# Minibinder variants against a YdeI/OmpD-associated protein

The target is the protein named Bacteriocin-protection, YdeI or OmpD-Associated.

Target sequence: MAVPSEVARVEAALKNKGARELEWARWYCAMRQSVPSARPPDVKYWRAMAERVEEVLAPPPPPKVYPTKKKKADRGLGGVIPESK

Starting binder sequence: SSAHRRRLRRLKREIVRKLKRGVRADDPDYVREMARLYRELIAVAREERGSRAAAVDVAFSVFFSALEQAREEAGPSKEDLSRLFRLVRRAAA

Backbone model:
């Protein structure tokens, strides 16, 4: 019975990306992390949800500039990560 | 039950009223009174929940909804409300 409507509200905020609902979700997740829960994964769950909210609120990264004809082999490639959905 | 829900709603209304009068987190009598209300929420929820942790989950949900309502009704800031709740939990422990 925990807080099913609040879980659904956070998930809807993440899906719909409305600014006011994301600000609510940020506040809720932060405060929920400070309260012991009846079930063991709850602090980790709310921390993960807070991280997801911050990802959606974060500004997009700047575009990468690709050099032409570069043969630089090295760890410098670490900044090119599109990735998985 | 419906009687428990009415009791929880009554406690929520009292919390909202006290928040809207001003959040006096530096006043120990104010913090003690808010902590008393939070403990009453836990006690009412404990009557229907199988564990104290489950009752605390219910009490948190009710208290947070009171914070949200007070803020929406031109009340205190999120920062003031969050600081108050932290003090209330310590005082109610």
């Amino acid at each position: 019975m925990a807080v099913p409507s609040e879980v659904a509200r956070v998930e809807a905020a993440l899906k719909n990306k409305g600014a006011r609902e994301l600000e609510w979700a940020r506040w809720y997740c932060a405060m929920r992390q400070s309260v012991p829960s009846a079930r063991p994964p709850d602090v980790k769950y709310w921390r993960a949800m807070a991280e997801r909210v911050e990802e959606v609120l974060a500004p997009p990264p700047p575009p990468k500039v690709y050099p032409t004809k570069k043969k630089k082999a090295d760890r410098g490639l670490g900044g090119v990560i599109p990735e998985s959905k | 039950s419906s009687a428990h829900r009415r009791r929880l709603r009554r406690l929520k209304r009292e919390i909202v009223r006290k928040l809207k009068r001003g959040v006096r987190a530096d006043d120990p009598d104010y913090v003690r009174e808010m902590a008393r209300l939070y403990r009453e929420l836990i006690a009412v929820a404990r009557e229907e929940r199988g564990s104290r942790a489950a009752a605390v989950d219910v009490a948190f949900s009710v208290f947070f909804s009171a914070l949200e309502q007070a803020r929406e009704e031109a009340g205190p800031s999120k920062e003031d409300l969050s600081r108050l709740f932290r003090l209330v939990r310590r005082a109610a422990a």

Every structure and binding outcome described here comes from computation, not from experiment.

## Aromatic side chains of helices 3 and 4

Candidate 1 carries Phe64Asp, in binder helix 3, and is predicted to diminish binding sharply relative to the starting design, which serves as the baseline. Binder Phe64 rests against target Trp24, Trp27, Tyr28 and Met31. With aspartate, no reliable bound arrangement emerges, probably because a short, charged side chain covers little of this nonpolar surface and is costly to remove from water.

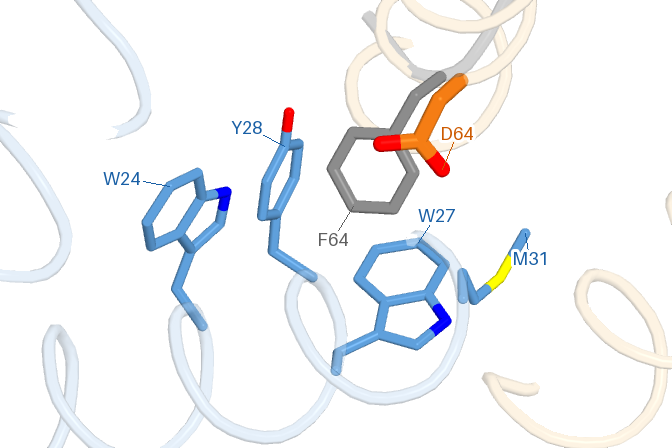
Phe64Asp, overlaid on the baseline pose, with the old side chain in gray, the new one in orange and target Trp24, Trp27, Tyr28 and Met31 in blue. Here and below, any dashes link polar atoms that lie close in one sampled model; the text goes by what most predictions agree on, which may be fewer bonds.

Candidate 2 makes the edit Phe85Arg in helix 4, and predicted affinity decreases greatly. The original ring lies on target Met31 and Val35, whereas the arginine variant cannot be placed with confidence. A flexible, charged side chain seems a poor partner for these hydrophobic residues.

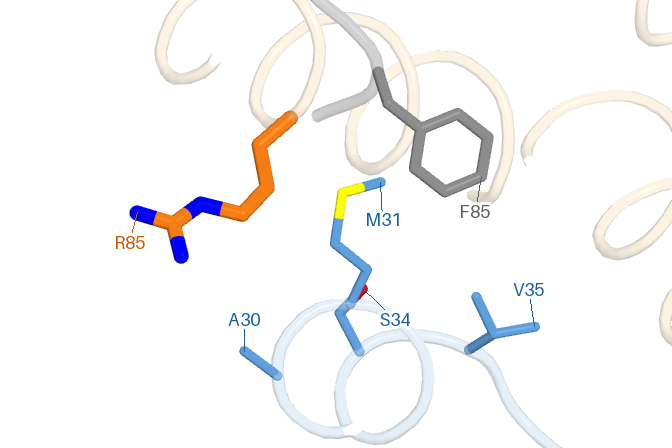
Phe85Arg, overlaid on the baseline pose, beside target Ala30, Met31, Ser34 and Val35.

Candidate 3, Phe64Val, is predicted to diminish binding. The ring that meets target Trp24, Trp27, Tyr28 and Met31 is gone, and the binder's placement becomes uncertain. Valine is nonpolar but short and branched, which suggests that hydrophobicity alone does not satisfy this site.

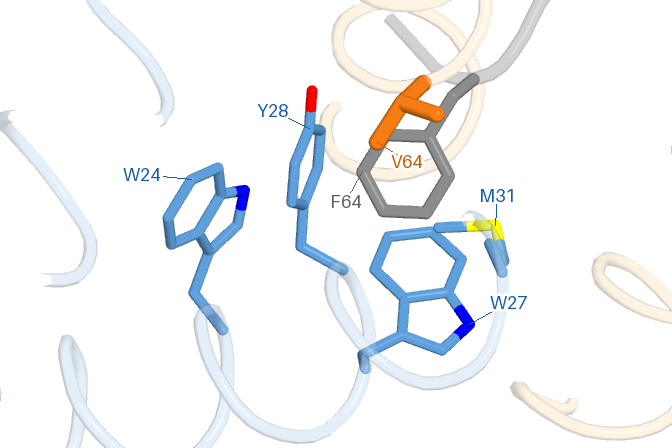
Phe64Val among target Trp24, Trp27, Tyr28 and Met31.

## A binder loop and the flanking helix positions

Candidate 4 introduces Arg49Lys in a binder loop and leaves predicted affinity essentially unchanged. Either side chain only grazes target Met1, and the positive charge is preserved. Elsewhere, binder Asp57 gains contact with target Val3 and binder Arg71 forms a salt bridge with target Glu23, without evident benefit. The edit is not kept.

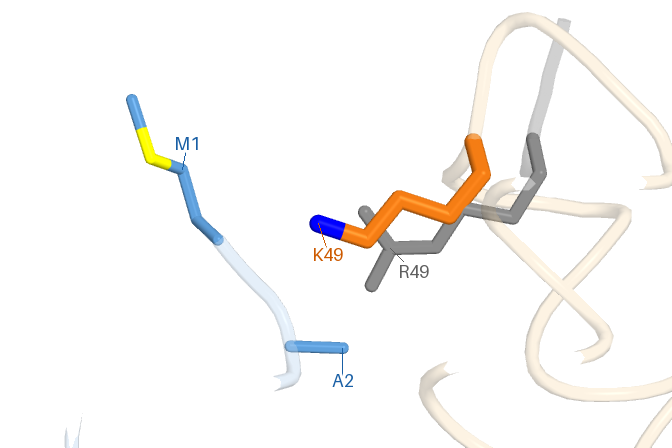
Arg49Lys near target Met1 and Ala2.

With Ser82Thr in helix 4, candidate 5 shows about the same predicted affinity as the baseline. Threonine retains serine's hydrogen bond to target Trp27 and adds packing against target Met31. The extra methyl group appears to fit but to contribute little, so serine stays.

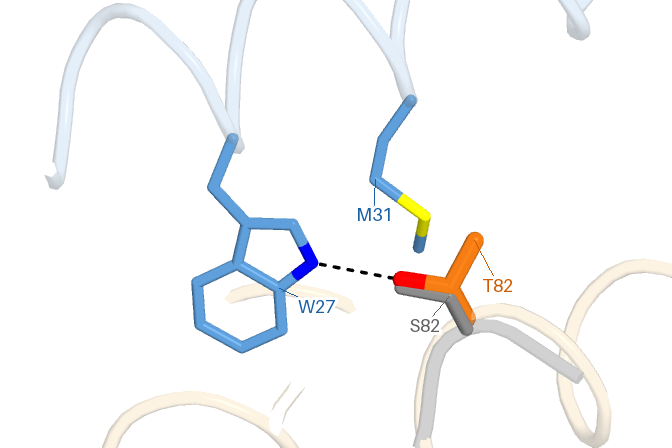
Ser82Thr beside target Trp27 and Met31.

Candidate 6 places Leu81Glu in helix 4, and predicted affinity decreases. Leucine sits against target Trp27, while the glutamate variant has no dependable docked structure. A likely cause is the exchange of a nonpolar contact with the indole ring for a carboxylate that prefers water.

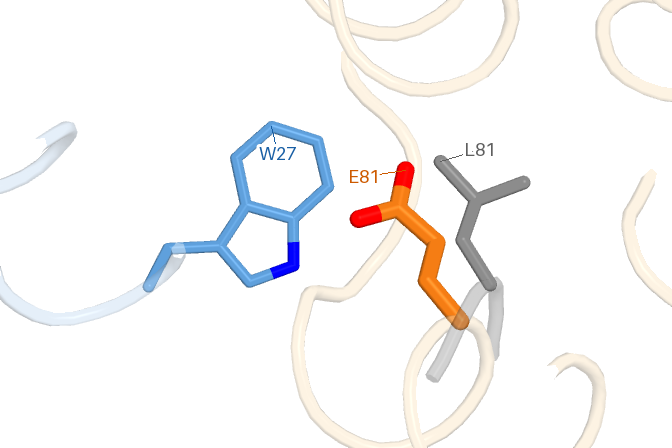
Leu81Glu next to target Trp27.

Asp57Trp, the helix 3 edit in candidate 7, is predicted to have little effect on binding. Aspartate forms a salt bridge with target Arg32 and a hydrogen bond to the backbone of target Ala38, but lies near the like charge of target Asp42. Tryptophan instead leans on target Val3, Arg32 and Trp46. Binder Ser61 also gains a hydrogen bond to target Arg32, while binder Phe85 loses contact with target Val35. These gains and losses plausibly cancel, and the baseline keeps aspartate.

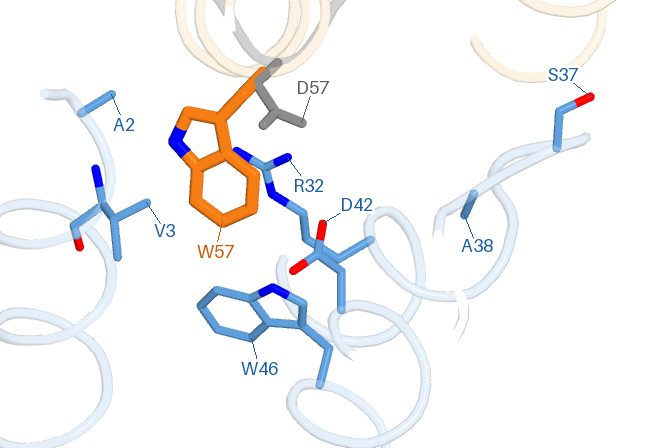
Asp57Trp with target Ala2, Val3, Arg32, Ser37, Ala38, Asp42 and Trp46.

## The middle of helix 3

In candidate 8, Phe64Tyr is predicted to diminish binding. Tyrosine preserves the ring that contacts target Trp24, Trp27, Tyr28 and Met31, yet the complex is no longer modelled with confidence. The added hydroxyl may lack room or a hydrogen-bonding partner.

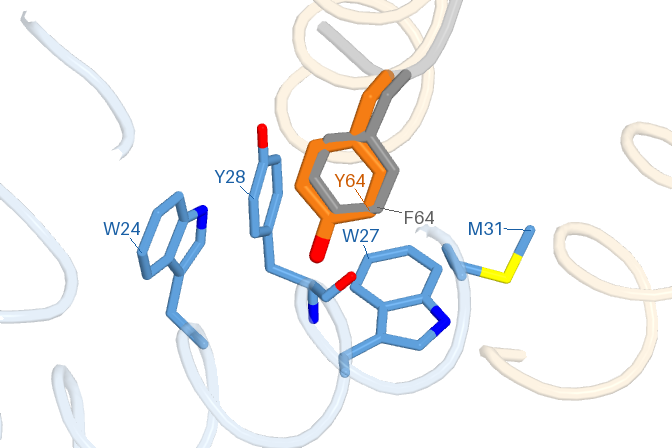
Phe64Tyr facing target Trp24, Trp27, Tyr28 and Met31.

Candidate 9 carries Phe60Asp, one helical turn away, and predicted affinity decreases steeply. Binder Phe60 nestles against target Tyr28, Met31, Arg32 and Val35, and the variant has no well-defined binding mode. Aspartate could in principle pair with the arginine, but that possibility apparently cannot replace the ring's broad packing.

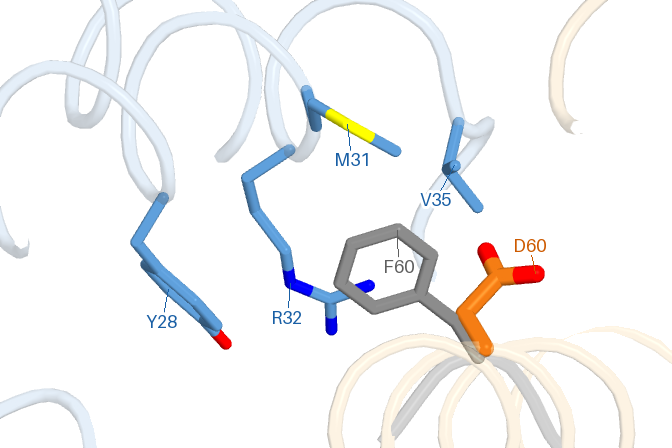
Phe60Asp, overlaid on the baseline pose, with target Tyr28, Met31, Arg32 and Val35.

Candidate 10, Phe64Leu, is predicted to diminish binding greatly. No trustworthy arrangement replaces the phenylalanine contacts with target Trp24, Trp27, Tyr28 and Met31. Leucine is bulky and nonpolar but lacks a flat aromatic face, so shape probably matters here. The contacts do not explain why it fares worse than the smaller valine.

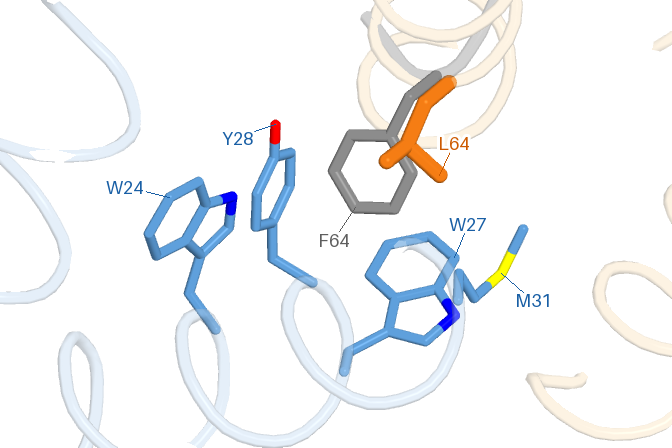
Phe64Leu, overlaid on the baseline pose, among target Trp24, Trp27, Tyr28 and Met31.

## The surface around target Trp24 and Trp27

Candidate 11 introduces Lys78Arg in helix 4, which is predicted to boost binding. Lysine forms a salt bridge with target Glu23, hydrogen-bonds to its backbone and touches target Trp27. Arginine packs against both residues without those polar links, and binder Ser82 gains contact with target Met31. The flat guanidinium group may suit this surface better than lysine's compact amine. This candidate becomes the baseline.

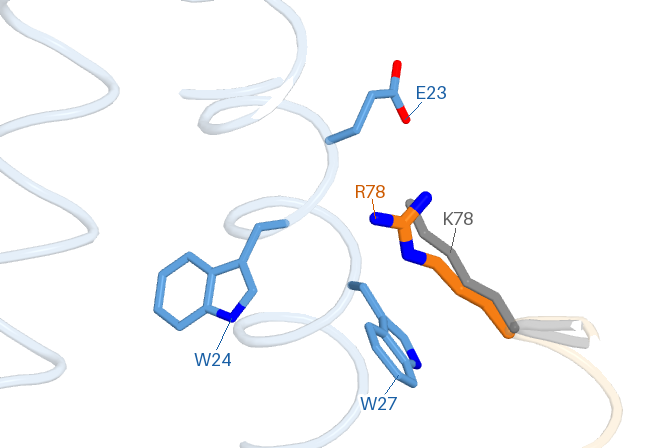
Lys78Arg beside target Glu23, Trp24 and Trp27.

Candidate 12 adds Glu68Arg in helix 3, and predicted affinity decreases. Glutamate forms a salt bridge with target Arg9 and both hydrogen-bonds to and packs against target Trp24. Arginine keeps only the packing and brings a positive charge close to target Arg9, making repulsion a plausible cause. Binder Arg78 gains a salt bridge with target Glu23, but binder Leu67 loses the contact with target Met31 that it has in the baseline.

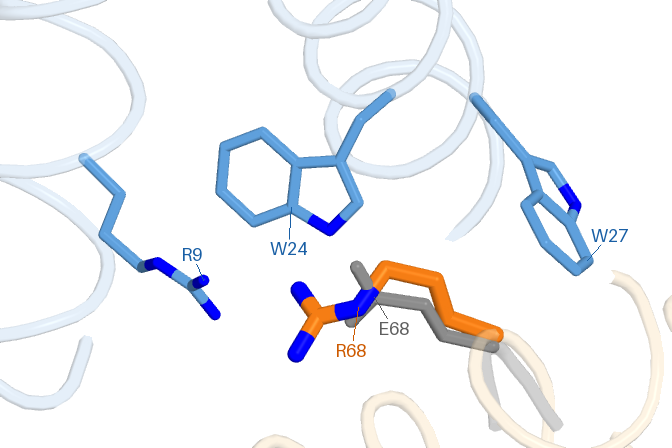
Glu68Arg with target Arg9, Trp24 and Trp27.

For candidate 13, Phe64Gly brings a large decrease in predicted affinity. Glycine offers no side chain to target Trp24, Trp27, Tyr28 and Met31, and the binder's position is left unresolved. Besides opening a gap at the interface, its flexible backbone may weaken helix 3.

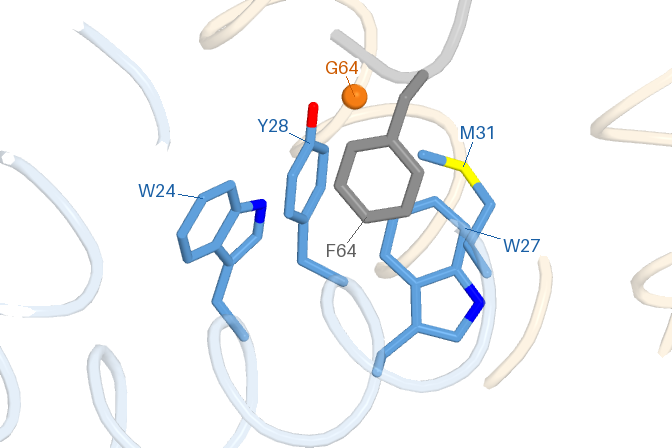
Phe64Gly opposite target Trp24, Trp27, Tyr28 and Met31.

Candidate 14, with Ser82Pro in helix 4, is predicted to diminish binding severely. In the baseline, serine hydrogen-bonds to target Trp27 and touches target Met31, whereas proline yields no credible complex. Proline lacks both the hydroxyl and a backbone amide hydrogen, so it probably distorts the helix as well as removing the bond to the target.

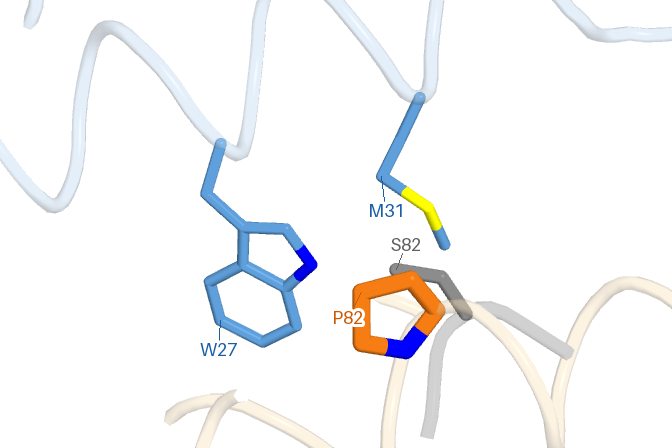
Ser82Pro next to target Trp27 and Met31.

When candidate 15 introduces Leu67Tyr in helix 3, predicted affinity decreases sharply. Leucine fits against target Trp27 and Met31, but the tyrosine variant cannot be docked reliably. Its longer, rigid side chain and polar tip may be hard to accommodate in the same space.

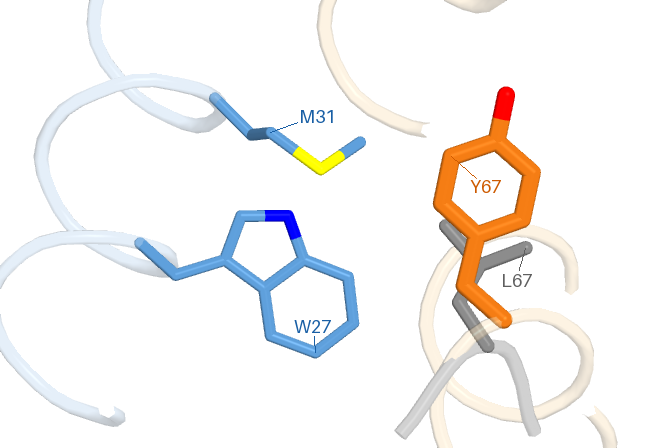
Leu67Tyr beside target Trp27 and Met31.

Candidate 16 carries Glu68Val in helix 3 and is predicted to boost binding greatly. Valine gives up glutamate's interactions with target Arg9 and Trp24 and instead rests on target Trp27. A compact nonpolar group may be more useful here than polar links that must compete with water, which also suggests that the lost salt bridge alone does not explain Glu68Arg.

Contacts shift elsewhere too, and may share in the gain. Binder Asp57 acquires a hydrogen bond to the backbone of target Ala2, binder Arg86 meets target Ser34, and binder Arg89 moves a hydrogen bond from the backbone of target Ser34 to that of target Met31. Binder Leu67 and Arg78 lose their packing with target Met31 and Glu23, respectively. The baseline now carries both Lys78Arg and Glu68Val.

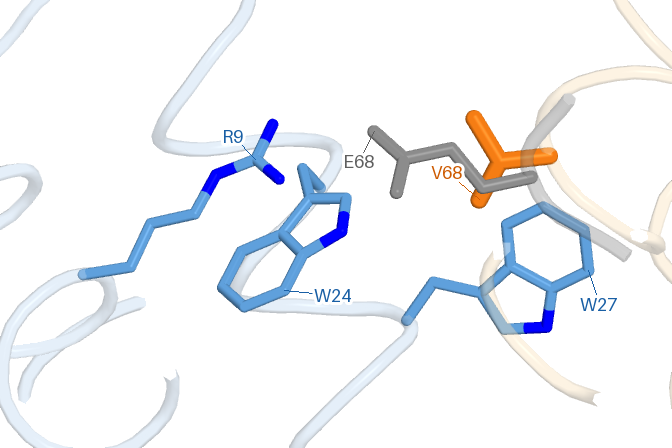
Glu68Val with target Arg9, Trp24 and Trp27.

## Helix 4 and the target stretch from Met31 to Pro36

Candidate 17 makes the edit Phe85Val, and predicted affinity decreases greatly. In this baseline the ring contacts target Met31, and with valine no convincing pose is found. Valine is probably too short to span the gap. Together with Phe85Arg, this suggests a need for both reach and nonpolar character.

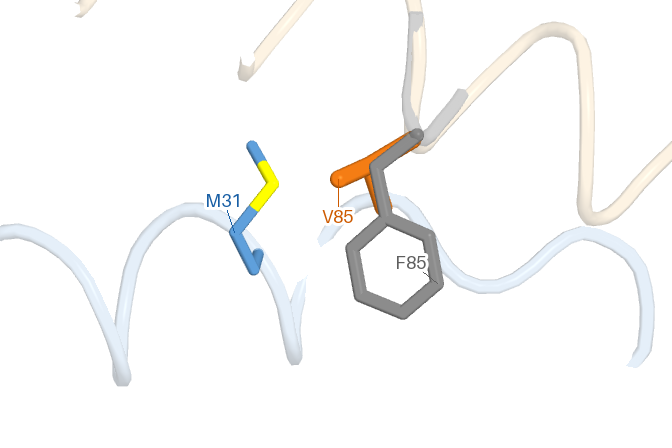
Phe85Val, overlaid on the baseline pose, near target Met31.

In candidate 18, the helix 4 edit Arg89Gln is predicted to boost binding. Arginine hydrogen-bonds to target Ser34 and the backbone of target Met31, and lies against Val35 and Pro36 in the adjoining target loop. Glutamine keeps only the loop packing, and binder Ser82 loses contact with target Met31. These losses do not explain the improvement, although a shorter, neutral side chain may be easier to seat against nonpolar residues. The edit is carried forward.

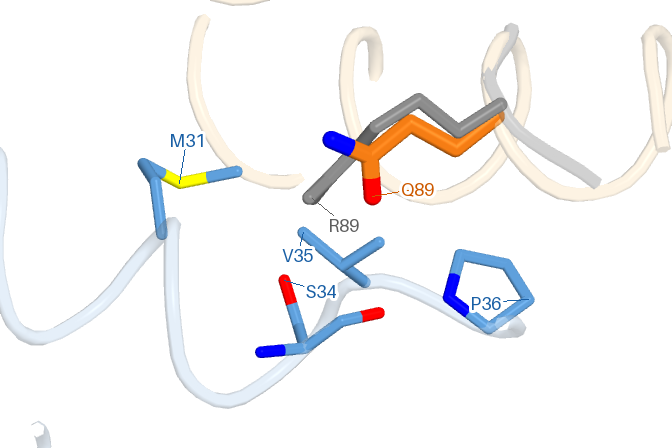
Arg89Gln beside target Met31, Ser34, Val35 and Pro36.

## The interface as a whole

Candidate 18 is the best design overall. It combines Glu68Val, Lys78Arg and Arg89Gln, its interface is modelled with confidence, and its predicted affinity is far higher than that of the starting design.

Final binder sequence: SSAHRRRLRRLKREIVRKLKRGVRADDPDYVREMARLYRELIAVAREERGSRAAAVDVAFSVFFSALVQAREEAGPSREDLSRLFRLVQRAAA

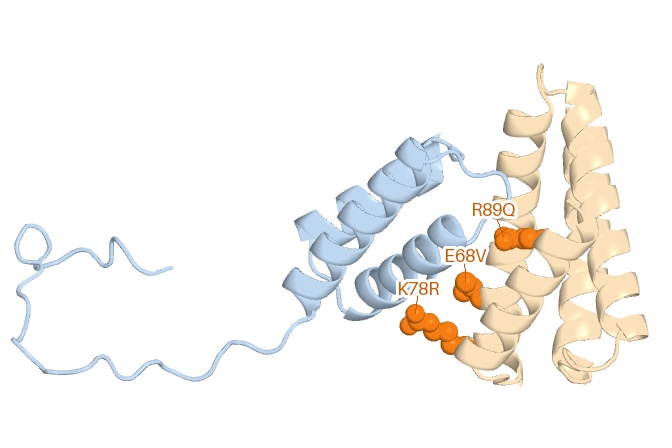
The whole final complex, with the target in pale blue, the binder in pale orange and side chains that differ from the start as orange spheres.

The predictions favor a binder that covers the target helix bearing Trp24, Trp27, Tyr28 and Met31 with closely fitting nonpolar side chains. Binder Phe60, Phe64 and Phe85 appear to carry this interface, supported by Leu67 and Leu81. At binder position 64, phenylalanine outperforms every replacement tried, including tyrosine and leucine.

Around target Trp27, the preferred binder residues are a compact nonpolar valine at position 68, arginine over lysine at 78, and a small hydroxyl-bearing serine or threonine at 82. Neutral glutamine is favored over arginine at binder position 89, against target Val35 and Pro36. Binder positions 49 and 57 seem more permissive, although each has only one tested replacement.

The predictions argue against putting charges in place of the interface phenylalanines or binder Leu81, shrinking the aromatic side chains, enlarging binder Leu67 to tyrosine, placing a positive charge beside target Arg9, or introducing proline into helix 4. Salt bridges and hydrogen bonds need not all be preserved: each retained edit gives up polar contacts at its own position, which suggests that this target chiefly rewards well-matched packing.